User: The target is a bacterial reactive intermediate/imine deaminase: MTKSVFTPKAPRAVGPYSQAVLAGNMLFISGQLPFVPITGELISGDFQRAAEQVIKNISAILQEAGMELSNIVQTRVYLKKLKNFEVFNDIYSRYFQEPYPARAVIEISDLPKNADLEIEAVACKYE
The starting design is an 88-residue minibinder: GGEPLTKAEYMDIVEALFEQISAYIDDPSNFDEEYFEALMEELADRDPEGAERVQRNQVRNLRRYGYPELADIIERIYQRALKAVGLQ

Co-folded model of the target and the binder:
């Protein structure tokens, strides 16, 4: 069975989607943007701060589902500017460890509010 | 009021305010009202439009999420902050 997941510690869904959906032992986390939860303020113009906020938002959603970053098995990373790829890898490496999630990183033409990045993730909880 | 905030200073304040809200959500006794008020006073003094927007969104969303007591506290803090900086 599936269950929507919501936490006030991550940005609210502002459309017809859930922050995440738990399906069995798999958590499907909607793409997270660098918004500060509750206030709705976007972190922009500081790529490191924005990337860290996105990861914090994902972590809050994981915690609501009883999971942590080490449960992530897949990420898809959307960068506004691919020139940030090396900086992104440096930041990402602080939050993930072996075995690393499967990953795709692509440059995209636009994101809501001209955000610097978006990350969507899939996590798996083991018995 | 005071010197305009840099972008980094603004985001530092916004993040610190959220950290206090997150702490309250875990346990109301973790909320440092005096610290939150000092942050809001600084924001109201240096970016009154930003302070209004931030507190309005915080109050609205906290009520939506079932935290009306904290929303009321923040509303009172904001009103005190406005008076403290000479805006009301």
């Amino acid at each position: 069975m599936t269950k929507s997941v919501f936490t006030p510690k991550a940005p609210r869904a502002v459309g017809p989607y859930s922050q995440a959906v738990l399906a069995g032992n798999m958590l499907f986390i909607s793409g997270q943007l660098p918004f500060v939860p509750i206030t709705g303020e976007l972190i922009s113009g500081d790529f490191q701060r924005a990337a860290e906020q996105v990861i914090k938002n994902i972590s809050a959603i994981l915690q609501e589902a009883g999971m942590e970053l080490s449960n992530i098995v897949q990420t898809r990373v959307y960068l506004k500017k691919l020139k940030n790829f090396e900086v992104f890898n440096d930041i990402y490496s602080r939050y993930f460890q072996e075995p690393y999630p499967a990953r795709a990183v692509i440059e995209i033409s636009d994101l809501p509010k001209n955000a610097d990045l978006e990350i969507e993730a899939v996590a798996c909880k083991y018995e | 009021g005071g010197e305009p905030l840099t972008k980094a200073e603004y985001m530092d304040i916004v993040e610190a305010l959220f950290e206090q809200i997150s702490a309250y959500i875990d346990d109301p006794s973790n909320f440092d009202e005096e610290y939150f008020e000092a942050l809001m006073e600084e924001l109201a003094d240096r970016d009154p439009e930003g302070a209004e927007r931030v507190q309005r969104n915080q109050v609205r969303n906290l009520r939506r999420y079932g935290y009306p007591e904290l929303a009321d506290i923040i509303e009172r803090i904001y009103q005190r902050a406005l008076k403290a900086v000479g805006l009301q």
Where does it sit?

Reply: Its first and third helices lie mainly against two target loops, one spanning Phe6 to Arg12 and the other Val36 to Gly45, with the target's helical Arg49 alongside. The structures are computed, so every effect on binding here is a prediction, not a measurement. Each variant is compared with the incumbent, the best design so far.

User: What's the likely effect of M11D with R53E?

Reply: Likely a large loss in binding. On the binder's first helix, Met11 rests against the target's Ile43 and Arg49, whereas Asp11 keeps only Ile43. On the third helix, Arg53 forms a salt bridge with the target's Glu41, whereas Glu53 sets acid beside acid. Either change could hurt.

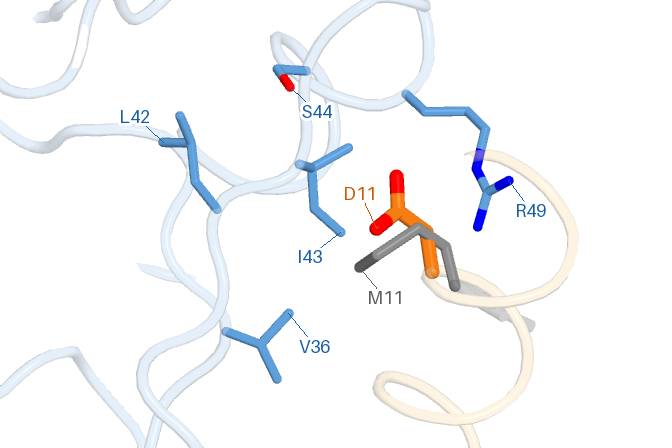
M11D near the target's Ile43 and Arg49, with the old side chain gray, the new one orange and target residues blue. These views use one predicted model apiece and draw its polar contacts as dashes; the text follows the consensus of the predictions, so the two can differ.

User: Can D26L be regarded as beneficial for engaging the target?

Reply: No, it is predicted to be highly detrimental. Asp26, on the binder's first helix, pairs with the target's Lys9. Leucine cannot form that salt bridge, which may be why no reliable bound arrangement emerges.

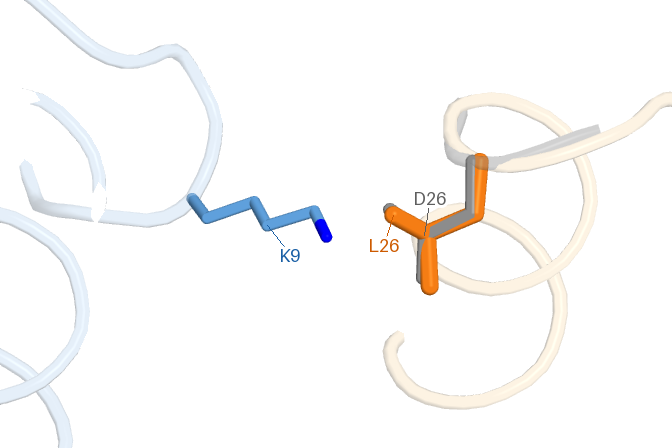
D26L laid onto the earlier design's pose, beside the target's Lys9.

User: Suppose M11F were introduced. What would happen to binding?

Reply: It would likely improve. Phe11 keeps methionine's contacts with the target's Ile43 and Arg49 and also reaches Leu42. The broad ring plausibly covers this hydrophobic patch better, although the binder's Tyr10 stops packing against the target's Glu41. This variant becomes the incumbent.

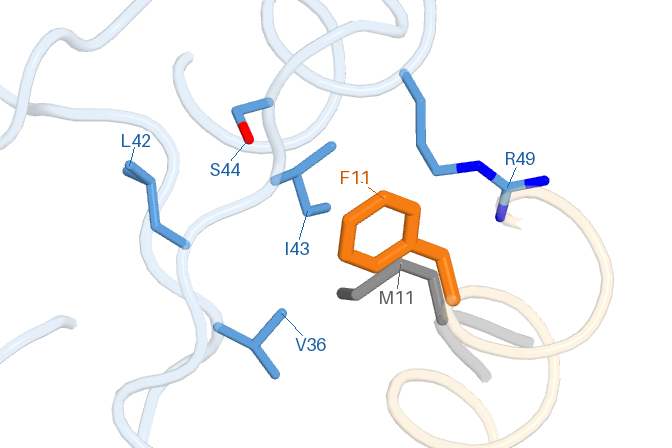
M11F beside the target's Leu42, Ile43 and Arg49.

User: Is the F11A variant predicted to be the better binder?

Reply: No, predicted worse. Alanine still meets the target's Arg49 but falls short of Leu42 and Ile43, suggesting that the position needs nonpolar bulk. The binder's Glu15 also loses its packing against Arg49.

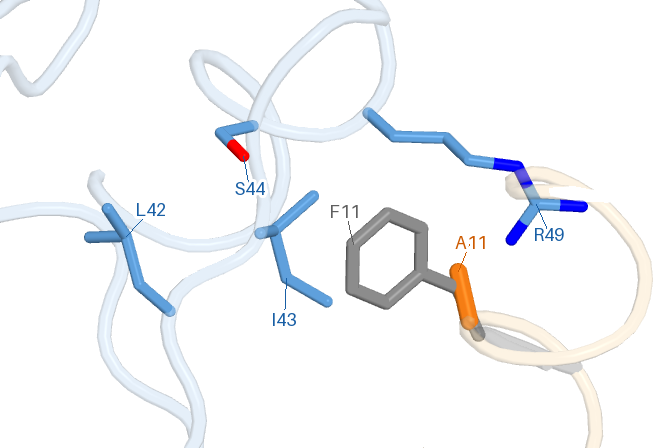
F11A with the target's Leu42, Ile43 and Arg49.

User: Does I21V with I25L bring about stronger binding than the incumbent's?

Reply: Yes, stronger binding is predicted, and both mutations are carried forward. These first-helix residues keep their target partners: Ile38 for Val21, Pro8 and Lys9 for Leu25. Elsewhere, the binder's Tyr10 settles back against the target's Glu41 and Val54 gains Thr39, while Tyr65 leaves Ile38. A subtly better fit is plausible, but neither mutation can be credited alone.

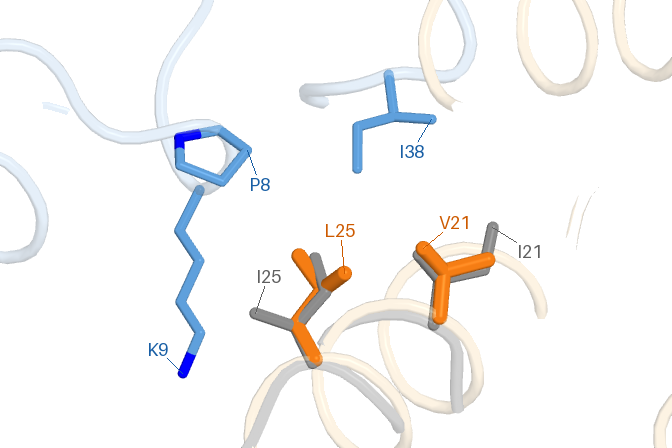
I21V and I25L with the target's Pro8, Lys9 and Ile38.

User: What's the likely effect of V54P?

Reply: Likely a loss in binding. The binder's Val54 lies against the target's Thr39 and Glu41, and proline retains only Glu41. Lacking a backbone amide hydrogen, proline may also distort the third helix.

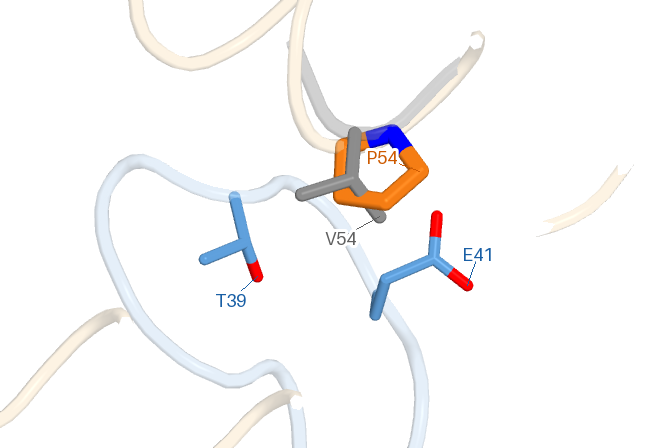
V54P beside the target's Thr39 and Glu41.

User: Can F18M be regarded as beneficial?

Reply: No, the prediction is strongly unfavorable. In the incumbent's first helix, Phe18 spans the target's Lys9, Val36, Pro37 and Ile38. Methionine loses Val36, as does the binder's Val14, and Phe11 slips off Leu42. A flexible chain may support this region less well than a ring, and a new salt bridge from the binder's Glu15 to the target's Lys56 does not make up the loss.

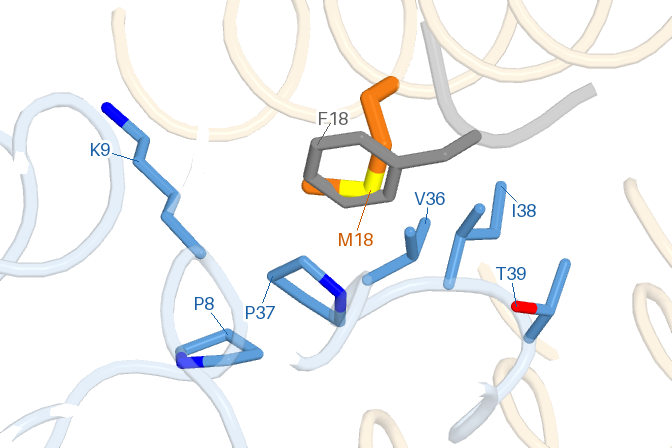
F18M with the target's Lys9, Val36, Pro37 and Ile38.

User: Suppose F18V were introduced instead. What would happen?

Reply: Binding would probably weaken. The short valine reaches only the target's Val36, and the binder's Val14 loses Val36 and Thr39. Reduced coverage is a plausible cause, though the contacts don't explain why methionine fares worse still.

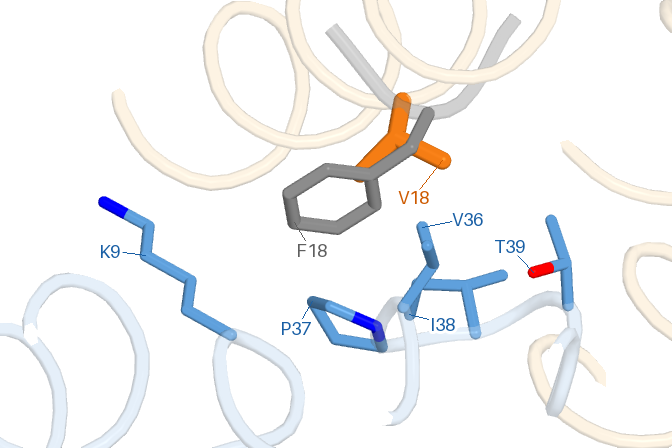
F18V with the target's Val36, Pro37 and Ile38.

User: Is the F11I variant predicted to be the better binder?

Reply: No, predicted comparable, so Phe11 stays. Isoleucine holds the target's Ile43 and Arg49 and trades Leu42 for Asp46. A sizable aliphatic side chain apparently serves about as well as the ring.

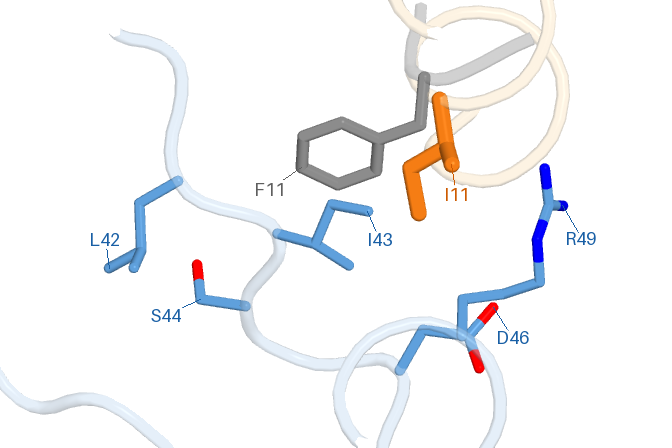
F11I with the target's Leu42, Ile43, Asp46 and Arg49.

User: Does F11Y with D26Y bring about stronger binding?

Reply: No, predicted binding weakens sharply, with no trustworthy placement on the target. Tyr11 adds a hydroxyl to the ring that faces the target's Leu42 and Ile43, while Tyr26 removes the charge that pairs with Lys9. Given D26L, the latter might suffice, so Tyr11 cannot be judged.

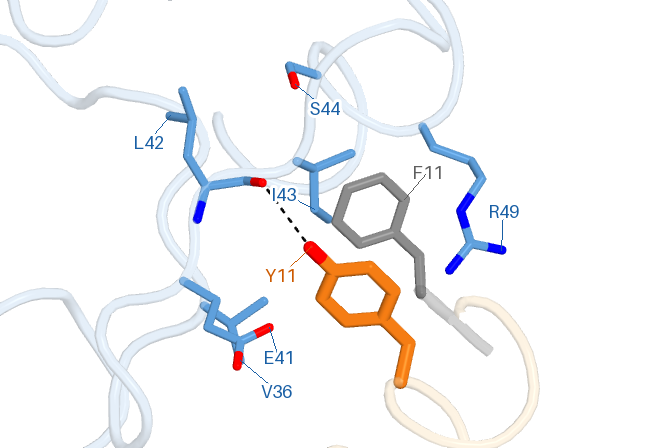
F11Y near the target's Leu42, Ile43 and Arg49.

User: What's the likely effect of F11I with R53T?

Reply: Likely a large loss, and the bound arrangement is uncertain. Since F11I alone is tolerated, suspicion falls on R53T. Threonine is short and neutral, unable to reproduce the salt bridge from the binder's Arg53 to the target's Glu41.

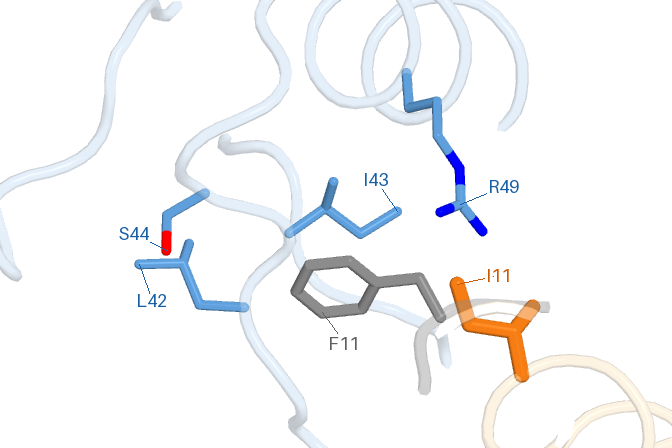
F11I near the target's Ile43 and Arg49.

User: Can A8Q with E15M be regarded as beneficial?

Reply: No, the pair is predicted to be detrimental. On the binder's first helix, Gln8 only grazes the target's Arg49, as alanine does. Met15 gives up glutamate's salt bridge and packing with Arg49 for glancing contacts, and the binder's Phe11 also loses Arg49. The missing charge is the likelier cause, though it is not isolated.

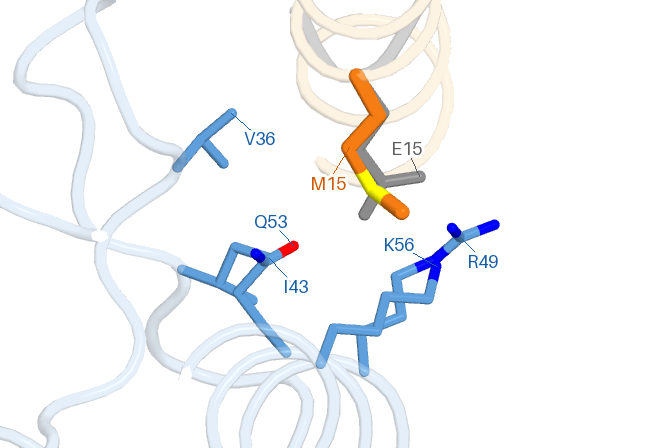
E15M among the target's Val36, Ile43, Arg49, Gln53 and Lys56.

User: Suppose F18A and R64E were introduced together. What would happen to binding?

Reply: Probably little change at all, so the incumbent stays. Ala18 merely brushes the target loop that phenylalanine covers. On the binder's third helix, however, Arg64 sits near the target's like-charged Arg12, and Glu64 turns that into a salt bridge. A gain there may offset lost packing, but neither mutation is tested alone.

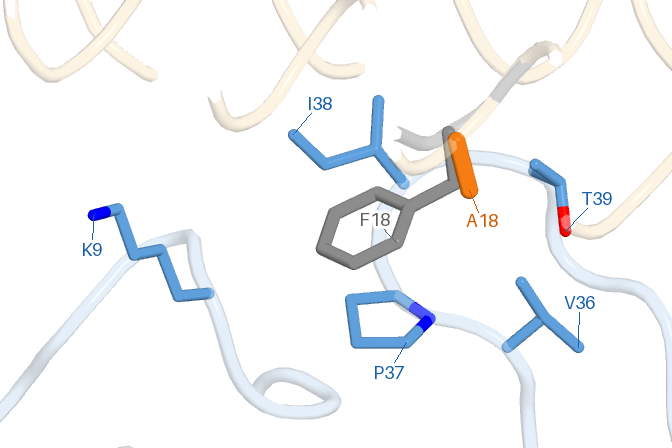
F18A with the target's Val36, Pro37 and Thr39.

User: Is the D26E variant predicted to be the better binder?

Reply: No, predicted far worse, even though Glu26 keeps the salt bridge to the target's Lys9. Farther away, the binder's Lys7 and Glu15 lose their packing on the target's Gly45 and Arg49, respectively. The longer side chain may shift the helix, but the contacts hardly explain so large a drop.

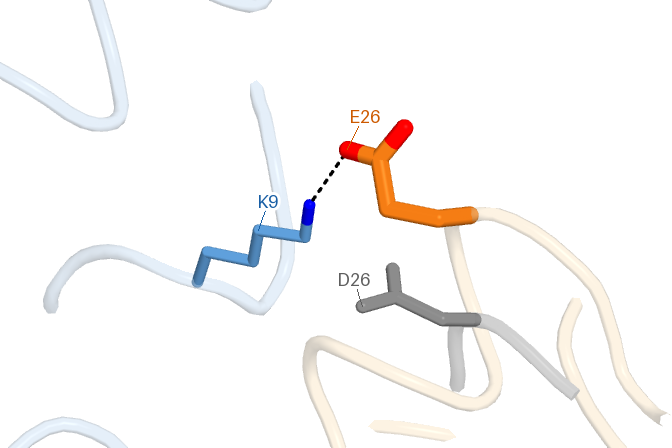
D26E beside the target's Lys9.

User: Does F11L with F18Y bring about stronger binding?

Reply: No; predicted binding matches the incumbent's, and neither is kept. Leu11 retains the target's Ile43 and Arg49 but not Leu42, while Tyr18 retains Val36, Pro37 and Ile38 but not Lys9. The binder's Ala8 gains a backbone hydrogen bond to Arg49. These conservative replacements seem to preserve enough hydrophobic coverage.

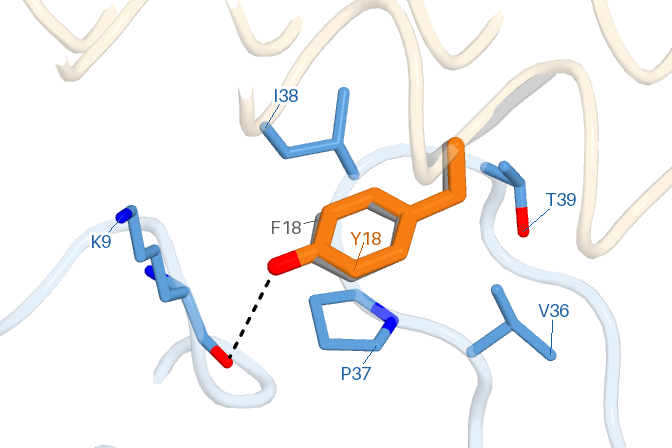
F18Y with the target's Val36, Pro37 and Ile38.

User: What's the likely effect of F18L with R64K?

Reply: Likely a large loss, with no dependable model of the complex. Leu18 removes the ring lying over the target's Val36 to Ile38, while Lys64 keeps a positive charge at the position facing Arg12. Packing may suffer with no electrostatic relief, though the two effects cannot be separated.

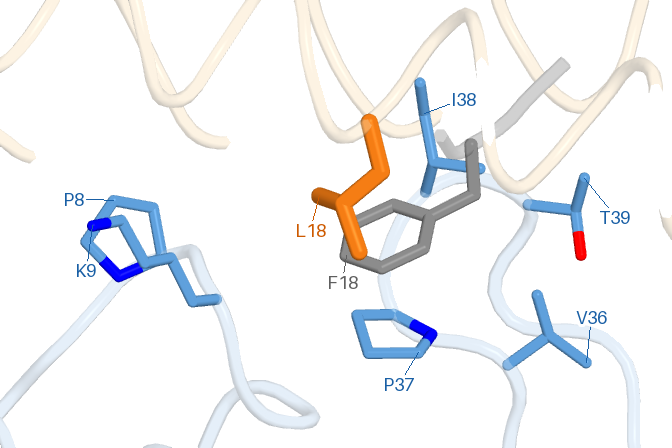
F18L near the target's Val36, Pro37 and Ile38.

User: Can K7F be regarded as beneficial?

Reply: No, it is predicted to be very damaging. Lys7, early in the binder's first helix, rests against the target's Gly45. A rigid ring may fit poorly against that loop, but the variant has no convincing pose to reveal the cause.

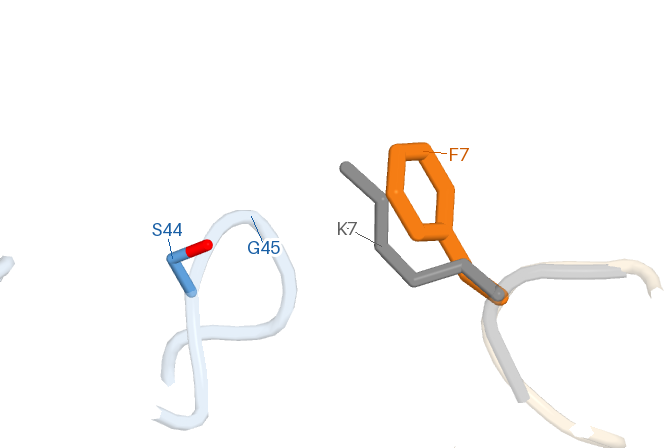
K7F laid onto the earlier design's pose, beside the target's Ser44 and Gly45.

User: Suppose F18V and R53H were introduced. What would happen?

Reply: Binding would probably weaken greatly. Val18 again reaches only the target's Val36, and His53 offers Glu41 a hydrogen bond in place of arginine's salt bridge. The drop exceeds that of F18V alone, suggesting that a mostly neutral histidine is a poor substitute.

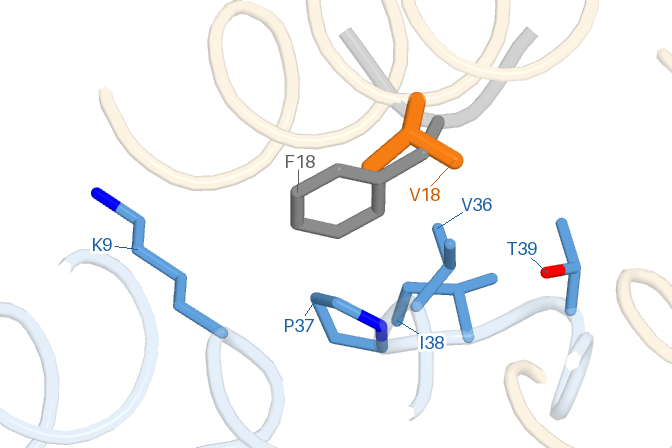
F18V with the target's Lys9, Val36, Pro37 and Ile38.

User: Is the A8G variant predicted to be the better binder?

Reply: No, predicted comparable, so Ala8 stays. Both residues only skim the target's Arg49, so the methyl group appears to add little.

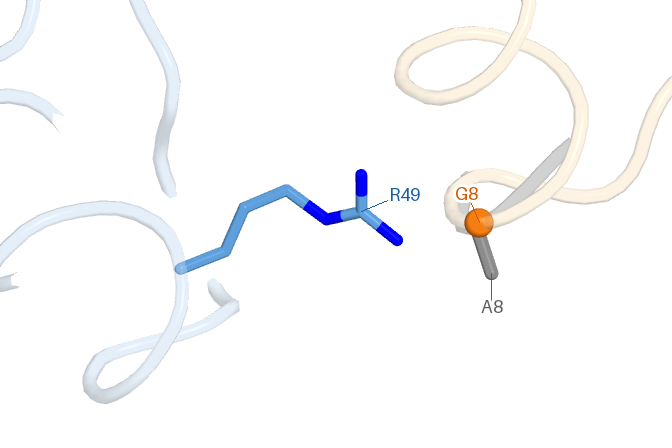
A8G near the target's Arg49.

User: Which design is best overall, and what does this target want?

Reply: The best carries M11F, I21V and I25L, and is predicted to bind far better than the start, with a confidently modeled interface: GGEPLTKAEYFDIVEALFEQVSAYLDDPSNFDEEYFEALMEELADRDPEGAERVQRNQVRNLRRYGYPELADIIERIYQRALKAVGLQ

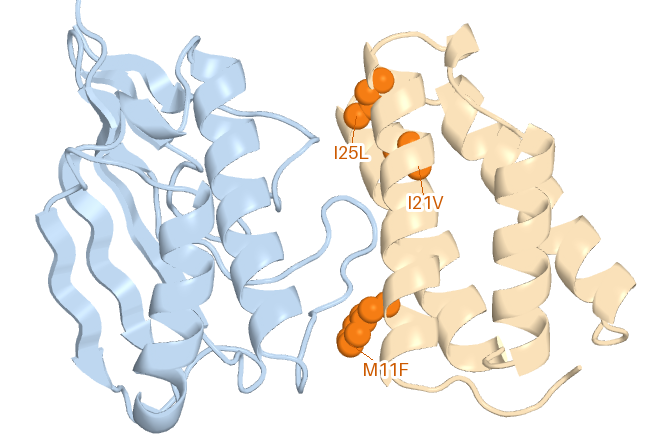
The whole final complex, with the target pale blue, the binder pale orange and the side chains that differ from the start as orange spheres.

The predictions favor hydrophobic coverage of the target's loops, flanked by matched charges. Binder position 11 suits a large nonpolar side chain, phenylalanine or isoleucine, against the target's Ile43 and Arg49. Position 18 favors an aromatic ring over Val36 to Ile38, although alanine is tolerated alongside Glu64. Val21 and Leu25 work as a pair against the target's Ile38, Pro8 and Lys9. On the third helix, the binder's Asn57 and Asn61 hydrogen-bond to the backbone of the target's Thr39 and Ile38, though neither is varied.

Among charges, the predictions favor the binder's Asp26 opposite the target's Lys9, Arg53 opposite Glu41 and, less certainly, Glu15 opposite Arg49. An acid at binder position 64, facing the target's Arg12, is promising but unproven. They disfavor removing the existing charge pairs, lengthening Asp26 to glutamate, alanine at 11, methionine or valine at 18, phenylalanine at 7 and proline at 54.